# Mutating a minibinder against a reverse transcriptase domain-containing protein

The target is a tetrapod reverse transcriptase domain-containing protein, possibly just one domain of it.

Target sequence: MLHMPSLDITTSTESPNEAASTGRRKAREFNFEKWNARITDLRKQVEELFEIKYAQAIKAKGPVSVPYPLFQSHVEDLYVEGLPEGIPFRRPSTYGIPRLERILLAKERIRFVIKK

Starting binder: QSEEELLEEFFDEVVEEIMEERGSVDEEVVRELFRILVEGDPERFRAFLERMFPNAPRERIERLIRMFMRFIRYARENQ

Structure prediction before any mutation:
């Protein structure tokens, strides 16, 4: 008999403690739509953050798409400071929720560096 | 910290590992992972990890299994 508490990433129906007549626990249903909406929104926020910080580094007057391939192939001259420990710089679409949330918490420390 | 919060945190950490390894994750994979974690079945979790990380060092798989076993033990002892 698995004893897993009623953990749910999304809203679920609350179940009262059942008498032990069956001994089974109700299965929690995973709300993929809510989870996907959350990760999609976080990715959008981090993408916008990176565009703003990149624009600041190149002194552009508005948001500018980040040239991710250049930052991945020219790491000695093009890099990002202030990312939380252990988070490599990547396209936000490749981050999961924990990294996205940590990046947003650190937003004031993030700087794009372009060396000459 | 509730057991629900701990499961959610571990679920998100495993998804992060899959994202790092594979670049993306399907709905089916996410649903399978959730079921495995709710059921608390270490043998199914290992098989799942081996499918998701076919080229990973054994140490990476074993580390994730140790984390899962700690989670299961904590949940059972603090019910």
């Amino acid at each position: 008999m698995l004893h897993m508490p009623s953990l749910d990433i999304t809203t679920s129906t609350e179940s009262p403690n059942e008498a032990a007549s069956t001994g089974r626990r109700k299965a929690r249903e995973f709300n993929f739509e809510k989870w996907n909406a959350r990760i999609t929104d976080l990715r959008k926020q981090v993408e916008e953050l990176f565009e703003i910080k990149y624009a600041q580094a190149i002194k552009a007057k508005g948001p500018v798409s980040v040239p991710y391939p250049l930052f991945q192939s020219h790491v000695e001259d093009l890099y990002v400071e202030g990312l939380p420990e252990g988070i490599p710089f990547r396209r936000p679409s490749t981050y999961g929720i924990p990294r996205l949330e940590r990046i947003l918490l650190a937003k004031e420390r993030i700087r794009f560096v372009i060396k000459k | 910290q509730s057991e629900e919060e701990l499961l959610e945190e571990f679920f998100d950490e495993v998804v992060e590992e899959i994202m790092e390894e594979r670049g993306s994750v399907d709905e089916e994979v996410v649903r399978e992972l959730f079921r495995i974690l709710v059921e608390g079945d270490p043998e199914r979790f290992r098989a799942f990890l081996e499918r998701m990380f076919p080229n990973a060092p054994r140490e990476r798989i074993e580390r994730l299994i140790r984390m899962f076993m700690r989670f299961i033990r904590y949940a059972r002892e603090n019910q």

All structures and binding outcomes here are computed, not measured.

## Leucine in place of Phe34

The binder's Phe34, in helix 2, rests against the target's Ile9, Arg28 and Phe30. With leucine there, is binding predicted to be tighter than for the starting design, the first running best?

No, much less tight, and no reliable pose emerges. Leucine probably covers too little of this patch.

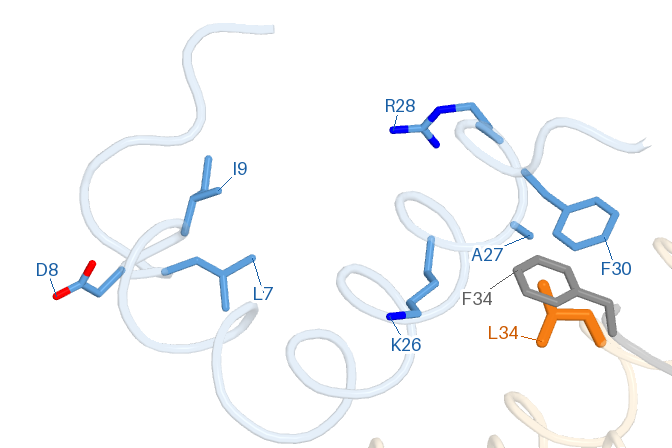
Leucine (orange) replaces Phe34 (gray) near target Ile9, Arg28 and Phe30 (blue). Here and below, any dashes link polar atoms that lie close in one sampled model; the text follows the consensus of the predictions, so the two can differ.

## Lysine in place of Glu27

The binder's Glu27, in helix 2, lies against target Phe32. How does lysine compare in predicted binding?

It fares far worse, with no dependable placement. Reversing the charge may be responsible.

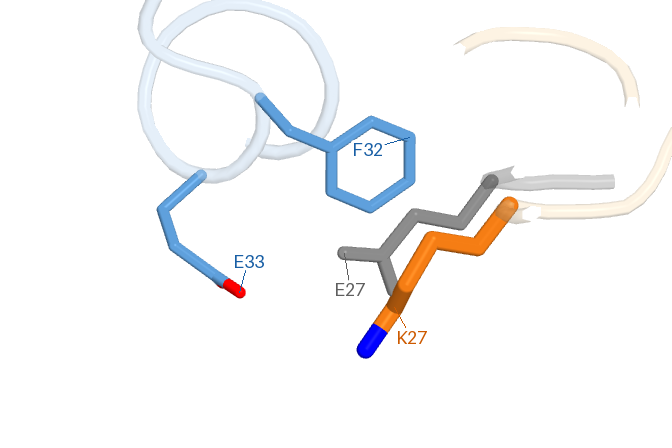
Lysine replaces Glu27 near target Phe32 and Glu33.

## Arginine in place of Glu27

Suppose arginine, replacing the same glutamate beside target Phe32, is said to make a better binder. Do the predictions agree?

They disagree: it is far worse and finds no convincing pose. Both basic residues seem unsuitable here.

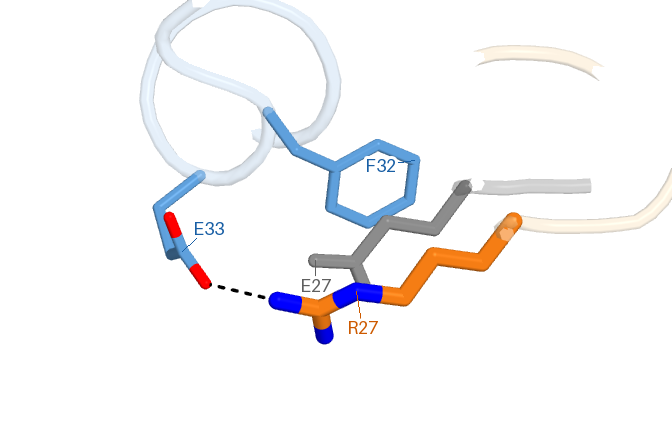
Arginine replaces Glu27 near target Phe32 and Glu33.

## Alanine in place of Glu20

The binder's Glu20, in helix 1, forms a salt bridge with target Arg99. Would alanine hurt the predicted grip?

Yes, severely. Ala20 only grazes target Arg90, and in the shifted pose binder Glu4 loses its bridge to target Arg28. This basic patch probably needs an acidic partner.

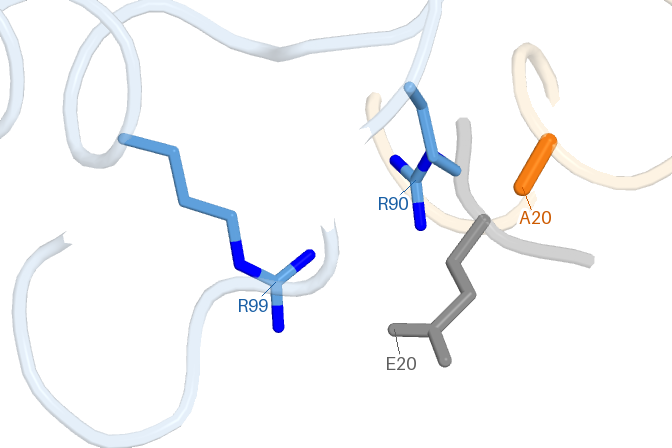
Alanine replaces Glu20 near target Arg90 and Arg99.

## Leucine in place of Phe34, lysine in place of Gln79

Binder Phe34 touches target Ile9, Arg28 and Phe30, while the terminal Gln79 has no lasting contact. Do these mutations leave predicted binding intact?

No, they greatly impair it, leaving no reliable pose. Leucine alone does likewise, and lysine offers no rescue.

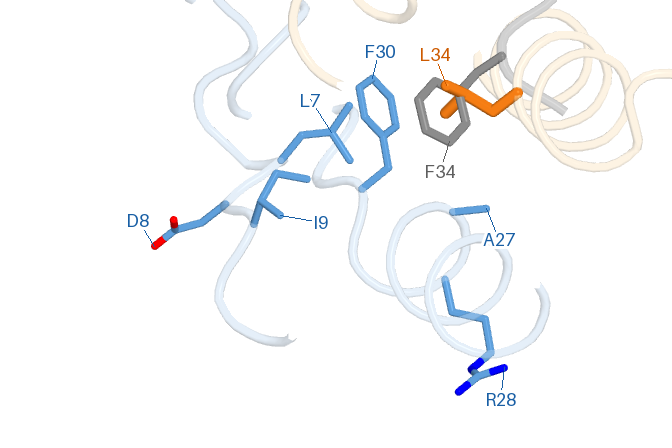
Leucine replaces Phe34 near target Ile9, Arg28 and Phe30.

## Aspartate in place of Glu27

Aspartate keeps the charge of binder Glu27, which touches target Phe32, but is one carbon shorter. What is the expected outcome?

Greatly diminished binding, with no trustworthy placement. Charge alone seems insufficient, so reach may matter too.

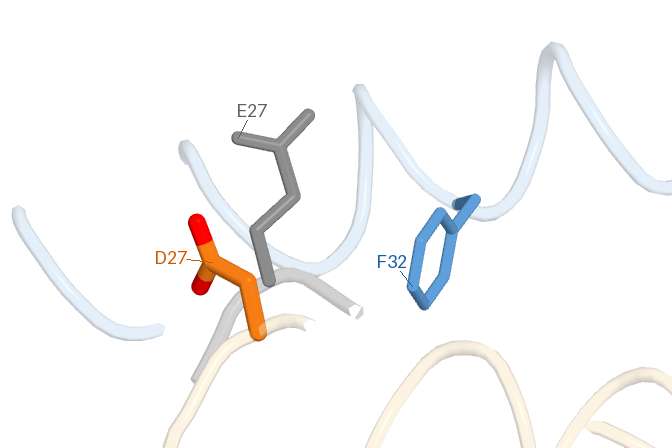
Aspartate replaces Glu27 beside target Phe32.

## Aspartate in place of Glu20

This mutation shortens the binder acid that pairs with target Arg99. Is the design predicted to bind more tightly?

Yes, much more tightly, and it becomes the running best. Asp20 bridges both target Arg90 and Arg99. As the pose shifts, binder Val30 and Arg31 meet target Phe32, although binder Glu16 loses its salt bridge to Arg99. The shorter acid appears better placed to engage both arginines.

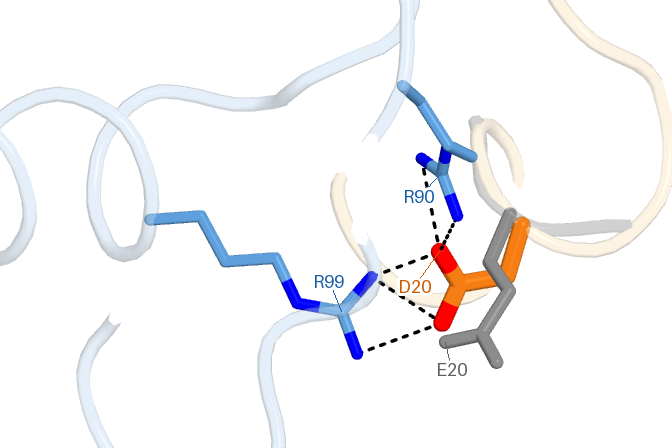
Aspartate replaces Glu20 near target Arg90 and Arg99, with the old binder laid onto the new pose.

## Leucine in place of Val15

Binder Val15, in helix 1, sits against target Trp35. How does leucine compare with the running best?

It is predicted to bind worse. Leu15 still touches Trp35, but the pose shifts, and binder Met19 trades target Thr94 for Trp35 and Gly96. The extra bulk may nudge the helix out of position.

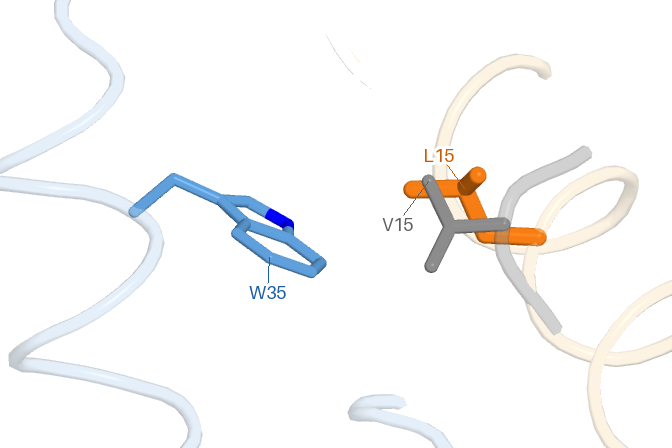
Leucine replaces Val15 beside target Trp35.

## Arginine in place of Glu16, aspartate in place of Glu27

Binder Glu16, in helix 1, touches target Gly96 and Arg99 and hydrogen-bonds to their backbone, while binder Glu27 meets target Phe32. Would the predictions support calling this double mutant a better binder?

No, it is far worse, with no credible pose. Arg16 might repel target Arg99, but Asp27 is already damaging alone, so arginine's share is unknown.

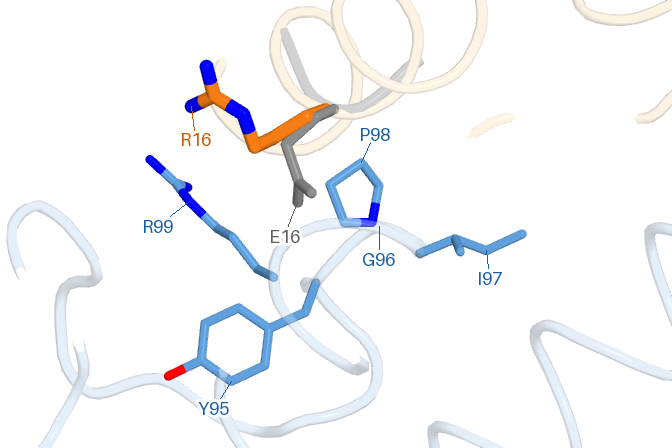
Arginine replaces Glu16 near target Gly96 and Arg99, with the variant laid onto the earlier pose.

## Tryptophan in place of Asp20, proline in place of Gly40

Binder Asp20 bridges target Arg90 and Arg99, and binder Gly40, in a loop, brushes target Ser12. Would these mutations weaken the predicted grip?

Yes, sharply. Trp20 leans on target Pro88 and Arg90 in a shifted pose, and Pro40 makes no steady contact. Losing both bridges is a likely cause, though proline may contribute.

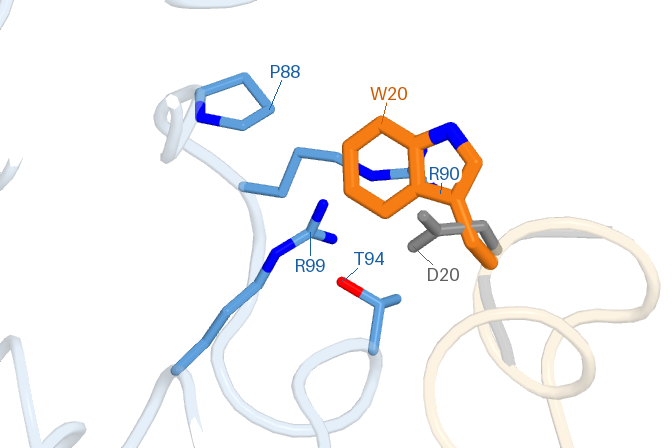
Tryptophan replaces Asp20 near target Pro88, Arg90 and Arg99, with the old binder laid onto the new pose.

## Asparagine in place of Glu3, leucine in place of Val15

In binder helix 1, Glu3 has no consistent contact, and Val15 touches target Trp35. Does predicted binding survive both mutations intact?

No, it is heavily impaired. Leu15 stays on Trp35, and binder Met19 again leaves target Thr94. The drop exceeds that for leucine alone, which the contacts do not explain, since Asn3 has no steady partner either.

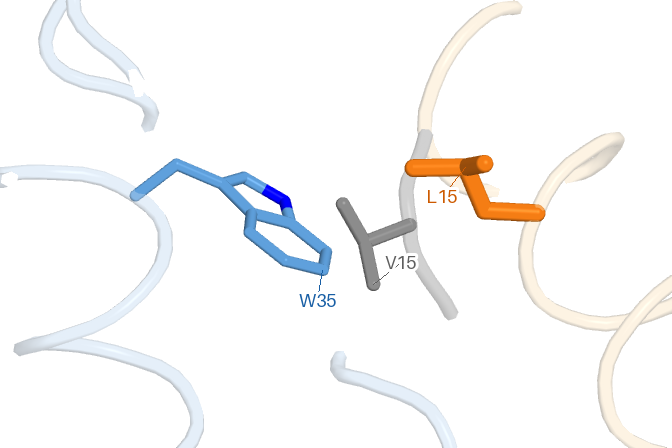
Leucine replaces Val15 next to target Trp35.

## Isoleucine in place of Glu16

Binder Glu16 hydrogen-bonds to the backbone of target Gly96 and Arg99, which isoleucine's side chain cannot do. What outcome is expected?

Roughly unchanged binding, so the running best stays. The binder adopts a different pose, with Ile16 against target Thr94. New nonpolar contact may offset the lost bonds.

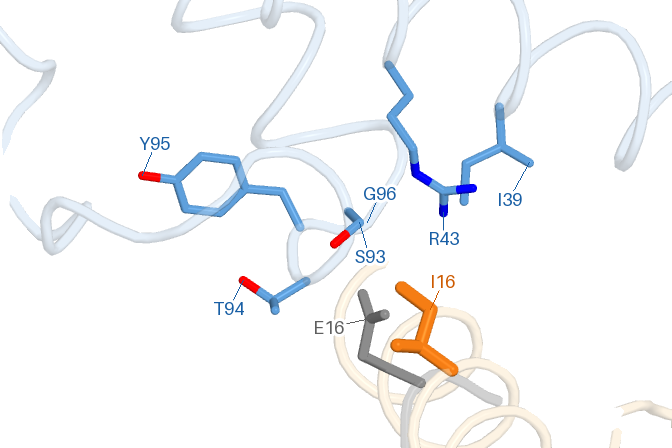
Isoleucine replaces Glu16 near target Thr94 and Gly96, with the old binder laid onto the new pose.

## Aspartate in place of Glu8, tryptophan in place of Phe34

Binder Glu8, in helix 1, has no stable partner, while binder Phe34 now touches target Arg28, Glu29 and Phe30. Is this design predicted to bind more tightly?

Yes, and both mutations carry forward in the new running best. Asp8 forms a salt bridge with target Arg28. Trp34 lies against Arg28 and Phe30 and hydrogen-bonds to the Arg28 backbone, and the shifted pose brings binder Val38 onto target Ala27. Holding Arg28 by both side chain and backbone plausibly helps, but neither mutation is tested alone.

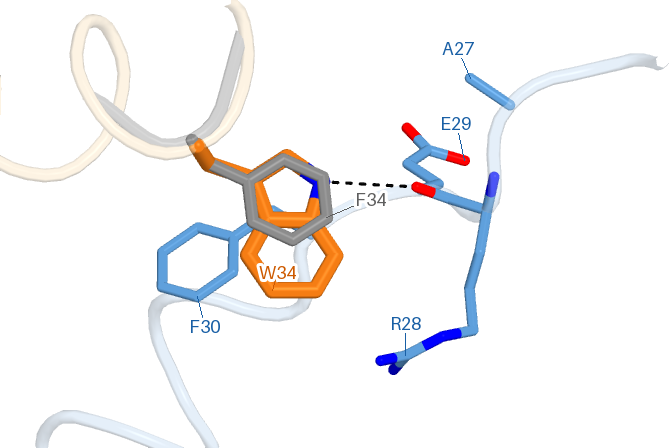
Tryptophan replaces Phe34 near target Ala27, Arg28, Glu29 and Phe30.

## Methionine in place of Glu27

Methionine is about as long as binder Glu27, which touches target Phe32, but is uncharged. How does its predicted binding compare?

It is far worse. Met27 reaches target Phe32, Trp35 and Asn36, but the pose shifts, separating binder Asp12 from target Ile97 and binder Val30 from target Phe30. Local gains may come at the expense of the wider fit.

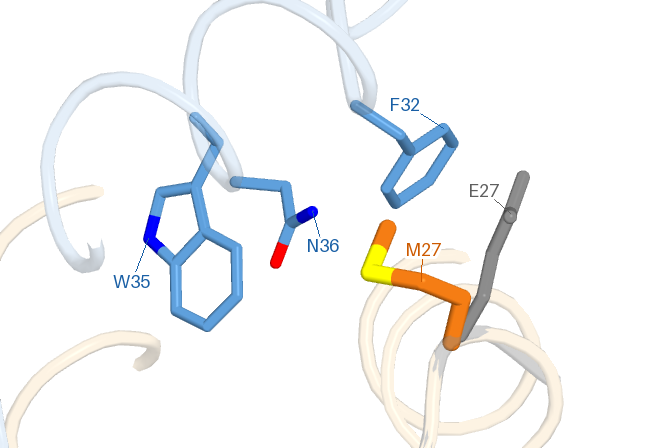
Methionine replaces Glu27 near target Phe32, Trp35 and Asn36, with the old binder laid onto the new pose.

## Lysine in place of Glu3

In the running best, binder Glu3 forms a salt bridge with target Arg25. Would the predictions back a claim that lysine binds better?

No, it is about equal and is not kept. The pose shifts and Lys3 has no regular contact, suggesting that this bridge adds little.

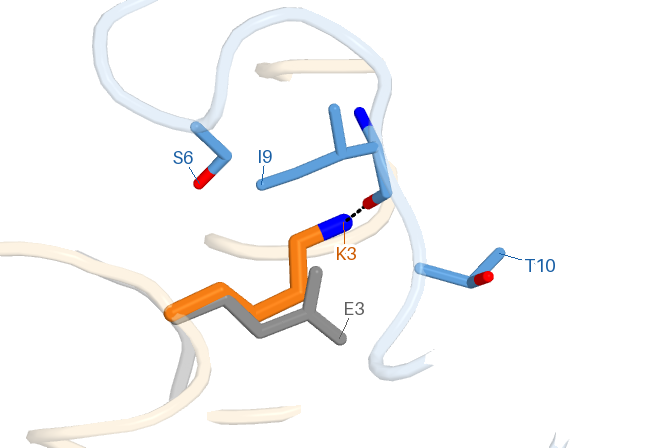
Lysine replaces Glu3 near target Ser6, Ile9 and Thr10, with the old binder laid onto the new pose.

## Glycine in place of Glu27

Glycine removes the binder side chain resting on target Phe32. Would that hurt the predicted grip?

Yes, it weakens it. Gly27 scarcely reaches Phe32, and the shifted pose brings binder Glu13 and Met67 onto target Leu2. Lost packing or a looser helix could be responsible.

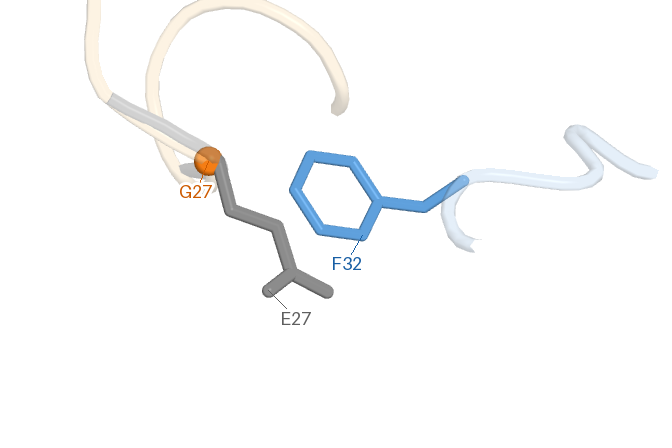
Glycine replaces Glu27 beside target Phe32, with the old binder laid onto the new pose.

## Methionine in place of Glu4

Binder Glu4, in helix 1, now only skims target Arg28. Does methionine leave predicted binding intact?

No, it impairs it. The pose shifts and Met4 finds no lasting partner. The contacts explain little, though negative charge near this basic loop may help.

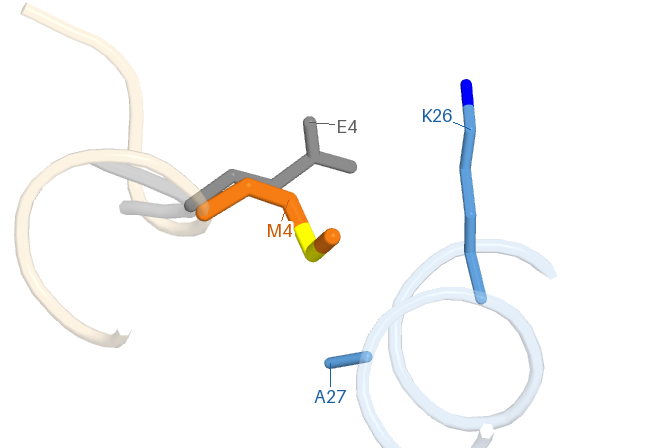
Methionine replaces Glu4 near target Lys26 and Ala27, with the old binder laid onto the new pose.

## What this target wants from a binder

The best design has aspartate in place of Glu8 and Glu20, and tryptophan in place of Phe34. It is predicted to bind far better than the start, with a confidently modelled interface.

Final binder: QSEEELLDEFFDEVVEEIMDERGSVDEEVVRELWRILVEGDPERFRAFLERMFPNAPRERIERLIRMFMRFIRYARENQ

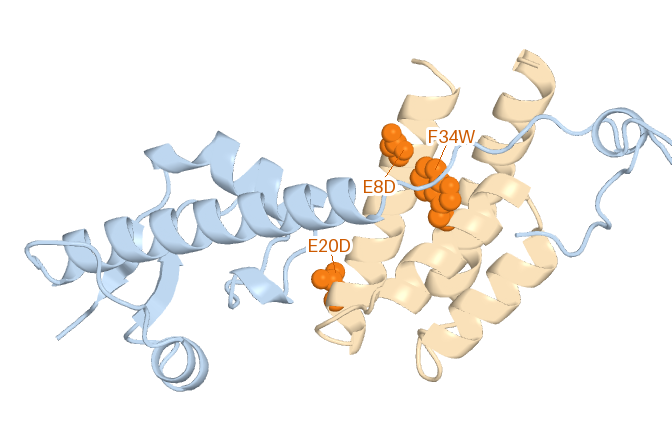
The final complex shows the target in pale blue, the binder in pale orange and the changed side chains as orange spheres.

The predictions favor acids facing the target's arginines, most clearly aspartate at binder position 20, which reaches Arg90 and Arg99. They also favor Asp8 together with Trp34, holding target Arg28. Between these sites, binder Phe11, Val15 and Val30 cover target Trp35, with Phe11 and Val30 also touching target Phe30. Position 15 prefers valine to leucine, and at position 27, beside target Phe32, glutamate beats every replacement tried.

Binder positions 3 and 16 look more tolerant, accepting lysine and isoleucine respectively, though the pose changes. The predictions argue against removing the acid at position 4 or 20, shrinking the aromatic at 34 to leucine, or replacing Glu27, even with aspartate.